Designing a minibinder against a HEPN domain-containing protein

The target is a HEPN domain-containing protein, with this sequence: MTFDWSEYLKLARELAGENGSSANEEARLRSSISRAYFAAYCVARKCLIDKGQGIPGGPKGHRYICNFLQESIFEEEKQAGEDLDRLRNRRNQADYDDFMRNLSAVVGDSLNRSVRVISWAQGSH

The starting binder is: SMSIPELQAEKNKANEDVLAAMPDTDKIPDEEANARKGPNGLTLKEEMAKLREASQKLKDAIKAA

All structures and binding effects here are computed, not measured, and may be mistaken.

1. Problem: What do K11→R and N15→T, both in the binder's first helix, do to the starting design? Solution: By the model, they make binding much less likely. K11 originally hydrogen-bonds to target Q53, while N15 hydrogen-bonds to target Y64 and the G54 backbone. Shorter, branched threonine may not reach these partners, but the variant cannot be placed reliably, so the cause is uncertain. The start remains the running best.

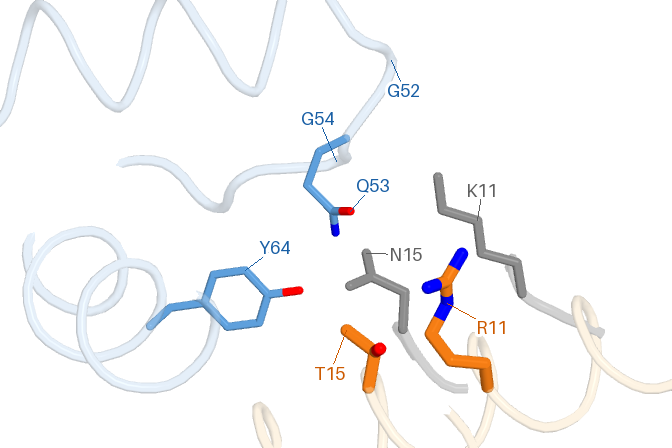
K11→R and N15→T near target Q53, G54 and Y64, with old side chains gray, new ones orange and target residues blue. Only one of the repeated predictions is pictured each time, with dashes for its possible hydrogen bonds; some don't hold up in repeat predictions, and the text doesn't count them.

2. Problem: How does the binder fare with K27→L in the loop after helix 1 and R52→Q in helix 3? Solution: It is much more likely to bind, by the model. K27 only grazes target R63, whereas leucine packs against target Y96, an aromatic surface suited to a nonpolar partner. Q52 gives up arginine's salt bridge to target E77 and hydrogen bond to S72, but hydrogen-bonds to the F68 backbone. Binder D26 also gains a hydrogen bond to target N92. Either mutation could be responsible, and both enter the running best.

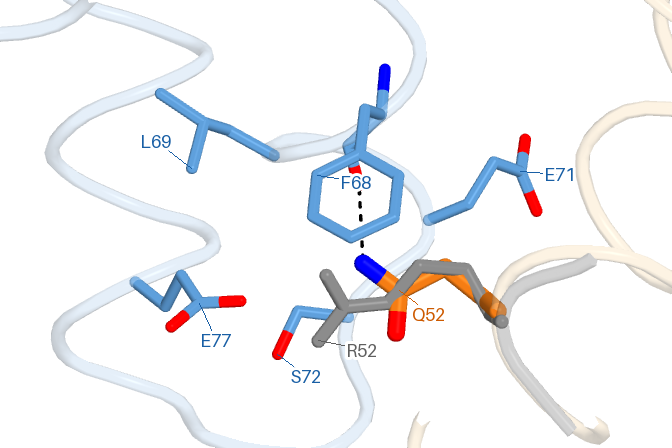
R52→Q among target F68, E71, S72 and E77.

3. Problem: What follows from combining K11→R with L51→Y and Q52→K in helix 3? Solution: The model finds binding much less likely. R11 loses the hydrogen bond to target Q53. L51 lies against both target Y64 and F68, but the bulkier tyrosine keeps only F68. K52 forms a salt bridge with target E71 while losing contact with F68 and S72. The new charge pair apparently cannot offset the losses, and none of the mutations is kept.

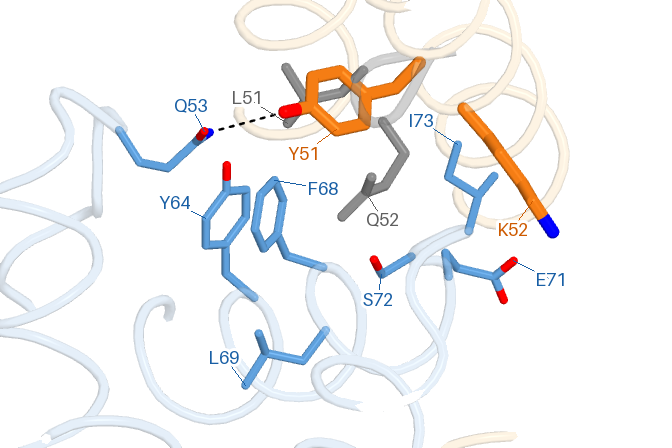
L51→Y and Q52→K beside target Y64, F68 and E71.

4. Problem: Does I28→V, in the binder's loop, change anything? Solution: The modelled likelihood of binding stays about the same. Both residues hydrogen-bond to target R63 through their backbone, which probably explains why dropping a methyl group matters little. Binder D30 gains a hydrogen bond to target N89, while binder T25 loses its backbone bond to R63. The running best keeps I28.

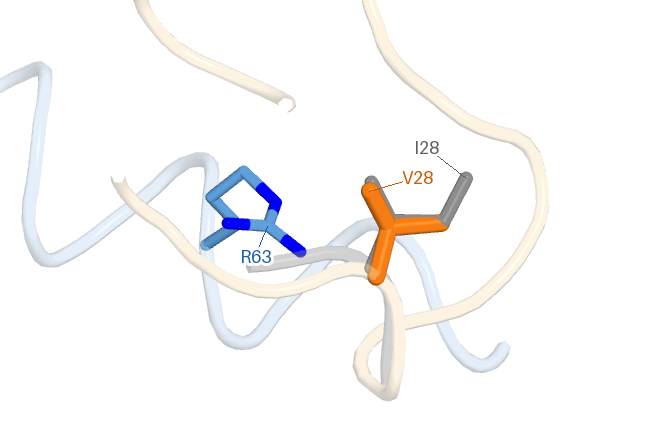
I28→V next to target R63.

5. Problem: What happens when K11→R is paired with L27→E? Solution: Binding becomes much less likely, by the model, and no dependable bound arrangement emerges. Charged glutamate is plausibly a poor substitute for leucine against target Y96, but K11→R also disturbs the partner of target Q53, so the blame cannot be divided. Both are discarded.

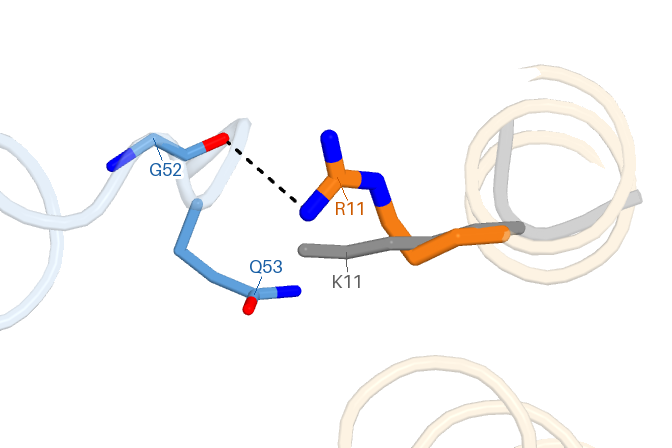
K11→R beside target G52 and Q53.

6. Problem: And if K11→R comes with L19→F, further along helix 1? Solution: The model rates this binder less likely to bind. Phenylalanine retains leucine's packing on target P56 and Y64 and extends to G54 and I55. However, R11 again lacks a stable partner, and binder N15 stops packing on Y64. Neither mutation is kept. Arginine at 11 is the common thread in several setbacks, though it is never tested alone.

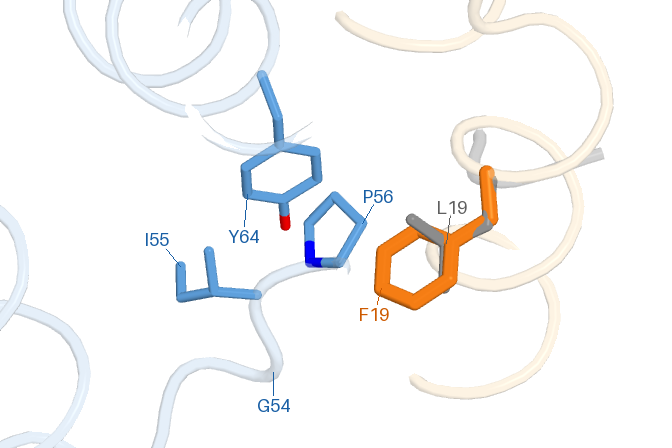
L19→F against target G54, I55, P56 and Y64.

7. Problem: What is the effect of S55→T in helix 3? Solution: The binder is more likely to bind, by the model. Serine rests against target F68, whereas threonine, with a hydroxyl plus an extra methyl, hydrogen-bonds to target E71. Binder M22 gains packing on target N67, while binder M48 leaves N67 and Q52 leaves E71. The benefit may come from the new bond or from this wider resettling. T55 joins the running best.

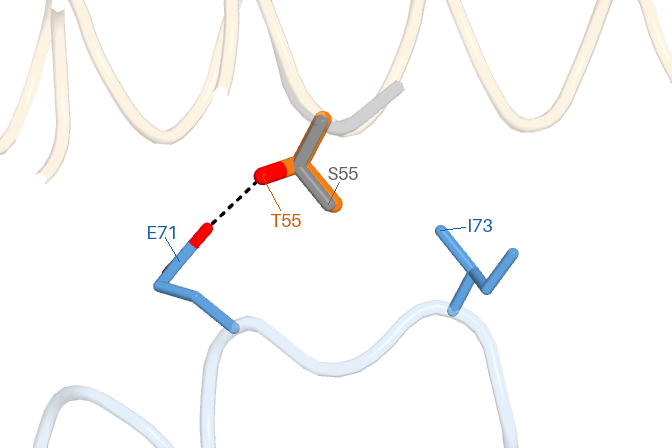
S55→T near target E71 and I73, with the old binder laid onto the new pose.

8. Problem: How do D24→E and I28→V in the loop work together with E47→N in helix 3? Solution: By the model, binding is less likely. E24 preserves the salt bridge to target K60, V28 preserves the backbone bond to target R63, and position 47 has no lasting contact before or after. Binder T25 and D26 lose backbone hydrogen bonds to target R63 and N92, respectively. That hints at a loosened loop, but the mutated residues' own contacts do not explain the result. The running best stands.

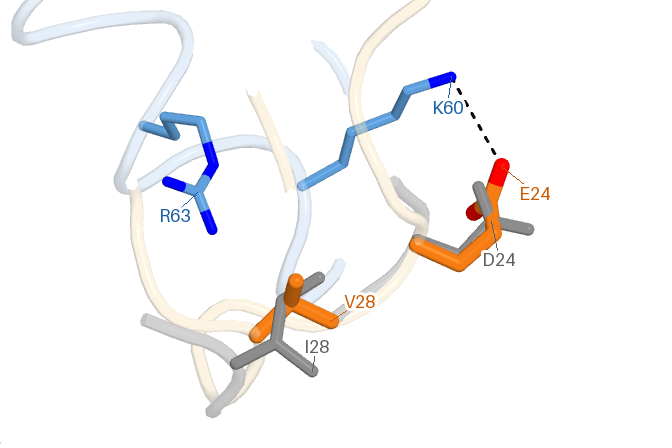
D24→E and I28→V beside target K60 and R63.

9. Problem: What comes of the loop mutations D24→E and D26→S? Solution: The model makes this variant much less likely to bind. E24 still pairs with target K60. D26 forms salt bridges with target R63 and R88 and hydrogen-bonds to N92, whereas small, neutral serine merely touches H62. Losing the negative charge between these arginines is the likelier cause, although it is not isolated. The pair is dropped.

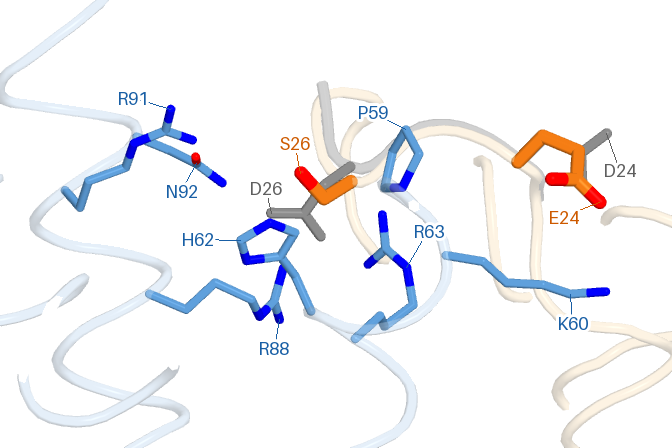
D24→E and D26→S near target K60, H62, R63, R88 and N92.

10. Problem: What if D24→E and I28→V are joined by K59→S in helix 3? Solution: Binding is more likely, by the model. E24 and V28 maintain their links to target K60 and R63. K59 packs on target I73 and pairs with E75, but sits near the like-charged K78; serine has no steady contact. The binder shifts, so that its K11 trades the target E71 backbone for Q53, N15 bonds to the G54 backbone and V18 packs on Y64, while D26 loses its salt bridge to R63. Comparison with trial 8 suggests that removing the lysine helps, perhaps by permitting this shift, though that trial also carries E47→N. All three mutations enter the running best.

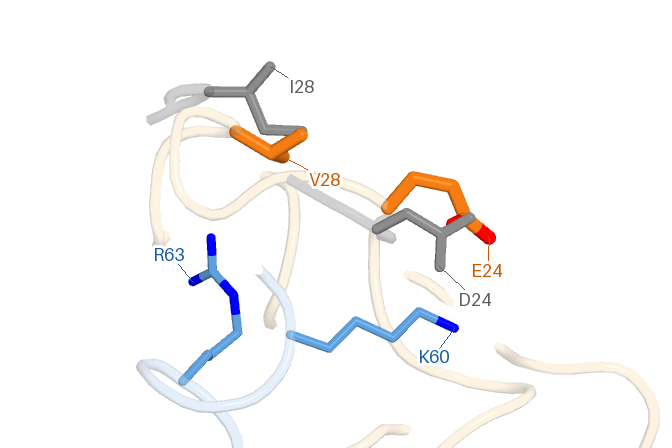
D24→E and I28→V with target K60 and R63.

11. Problem: How does the loop respond to E24→P? Solution: The binder becomes less likely to bind, by the model. Glutamate's salt bridge to target K60 disappears, and proline only brushes P59 and K60. The missing charge is a natural explanation, though proline's rigid backbone could also contribute. E24 stays.

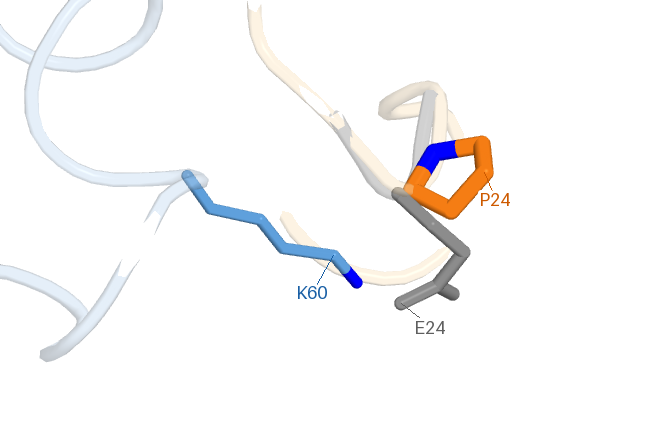
E24→P beside target K60.

12. Problem: What do E24→S and L51→R do together? Solution: They leave the binder much less likely to bind, by the model. Serine, like proline, cannot form the salt bridge to target K60. R51 still packs on target F68 and pairs with E71, but replaces leucine's packing on Y64 with a hydrogen bond. Binder K11 and N15 lose their hydrogen bonds to target Q53, G54 and Y64, suggesting that the long, charged arginine displaces helix 1. Neither mutation is retained.

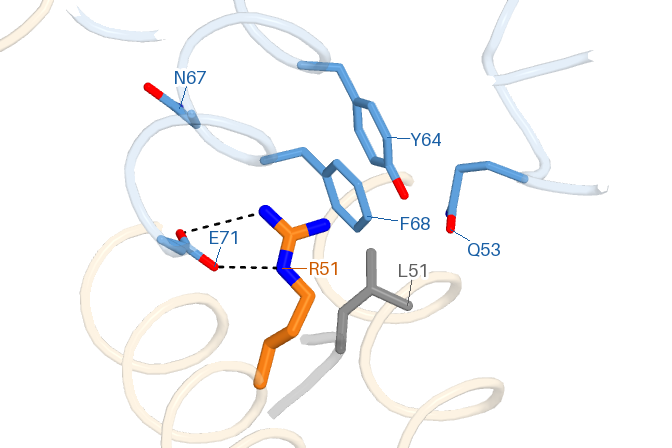
L51→R among target Q53, Y64, F68 and E71.

13. Problem: How does the design fare with K11→M, M22→I in the loop and D30→Q in helix 2? Solution: The model judges binding much less likely and gives no trustworthy placement. Methionine lacks the amine that K11 offers target Q53. Branched isoleucine may fit poorly where M22 lies across target K60, R63 and Y64, and glutamine lacks the charge that pairs D30 with R63 and R88. Any of these could matter, and the running best is unchanged.

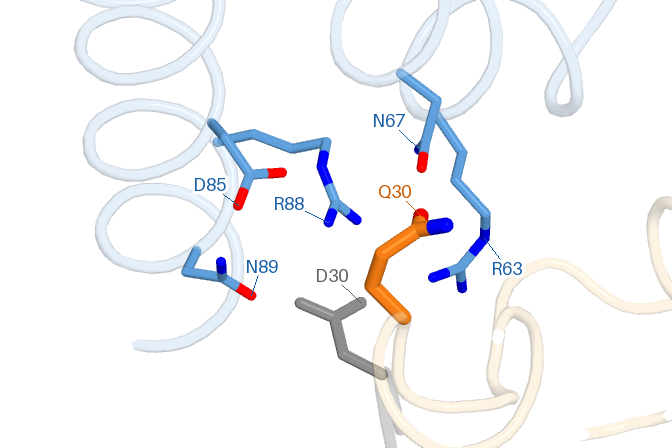
D30→Q near target R63, D85, R88 and N89, with the variant laid onto the earlier design's pose.

14. Problem: What about M22→F with L51→I? Solution: Binding is much less likely, by the model, with the binder's position left unresolved. M22 and L51 both pack on target Y64, and L51 also on F68. The replacements remain nonpolar, so shape may be the issue: phenylalanine is bulkier and stiffer than methionine, and isoleucine branches closer to the backbone than leucine. Both are set aside.

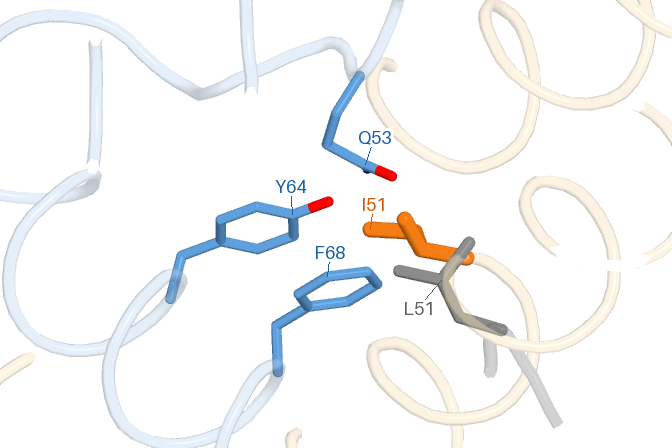
L51→I beside target Q53, Y64 and F68.

15. Problem: What results from M22→V and D26→G in the loop, plus M48→Q in helix 3? Solution: By the model, this binder is much less likely to bind, and no clear complex forms. Valine has less reach than M22, and glycine removes the side chain that engages target R88 and N92. Glutamine puts a polar amide where M48 packs on target Y64, N67, F68 and E71. Their separate effects are unknown, and none is carried forward.

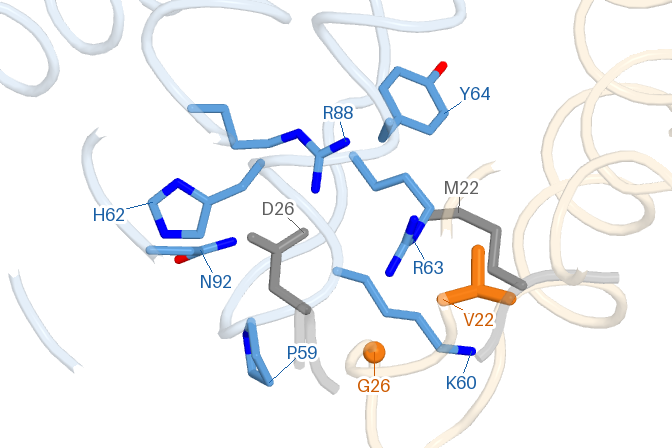
M22→V and D26→G near target K60, R63, Y64, R88 and N92, with the variant laid onto the earlier design's pose.

16. Problem: What does D30→Q do alone? Solution: It makes binding less likely, by the model. Glutamine hydrogen-bonds to target R63 and N67 and avoids repulsion from D85, but forfeits the salt bridges to R63 and R88 and the bond to N89. The charge pairs seem to be worth more, so D30 stays. The drop is smaller than in trial 13, suggesting that the other mutations there add harm.

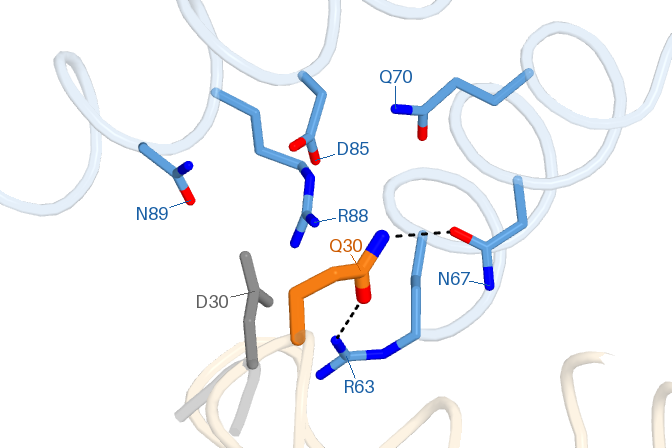
D30→Q among target R63, N67, D85, R88 and N89.

The best design overall comes from trial 10 and carries D24→E, K27→L, I28→V, R52→Q, S55→T and K59→S. By the model, it is much more likely to bind than the start, and its interface is predicted with confidence. Its sequence is: SMSIPELQAEKNKANEDVLAAMPETDLVPDEEANARKGPNGLTLKEEMAKLQEATQKLSDAIKAA

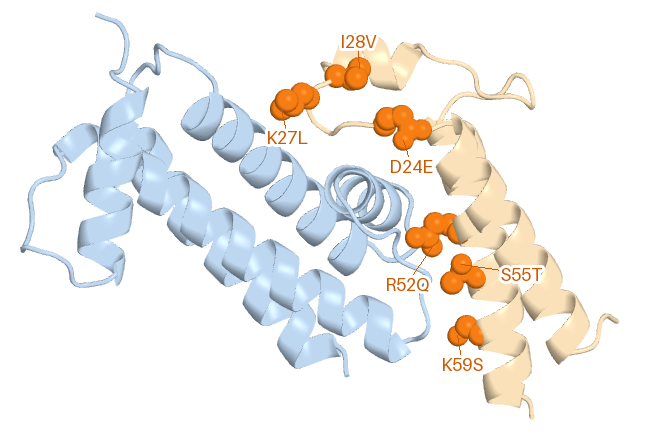
The whole final complex, with the target pale blue, the binder pale orange and side chains that differ from the start as orange spheres.

The predictions favor a binder that meets the target's K60, R63 and R88 with acidic side chains at 24, 26 and 30. Around target Y64 and F68 they favor nonpolar packing from binder V18, L19, M22, M48 and L51, with polar K11 and N15 hydrogen-bonding to target Q53, G54 and Y64. They also favor L27 against target Y96 together with Q52 at the F68 backbone. Threonine is preferred to serine at 55, although its bond to target E71 does not persist in the final complex. A small residue at 59 appears suitable, and position 28, which makes a backbone contact, accepts isoleucine or valine.

The clearest thing to avoid, by the model, is removing the negative charge at 24 or 30, and probably at 26. Replacing K11, M22 or L51 also accompanies poorer predictions every time, though always alongside other mutations. New salt bridges to target E71 do not rescue variants that lose packing on Y64.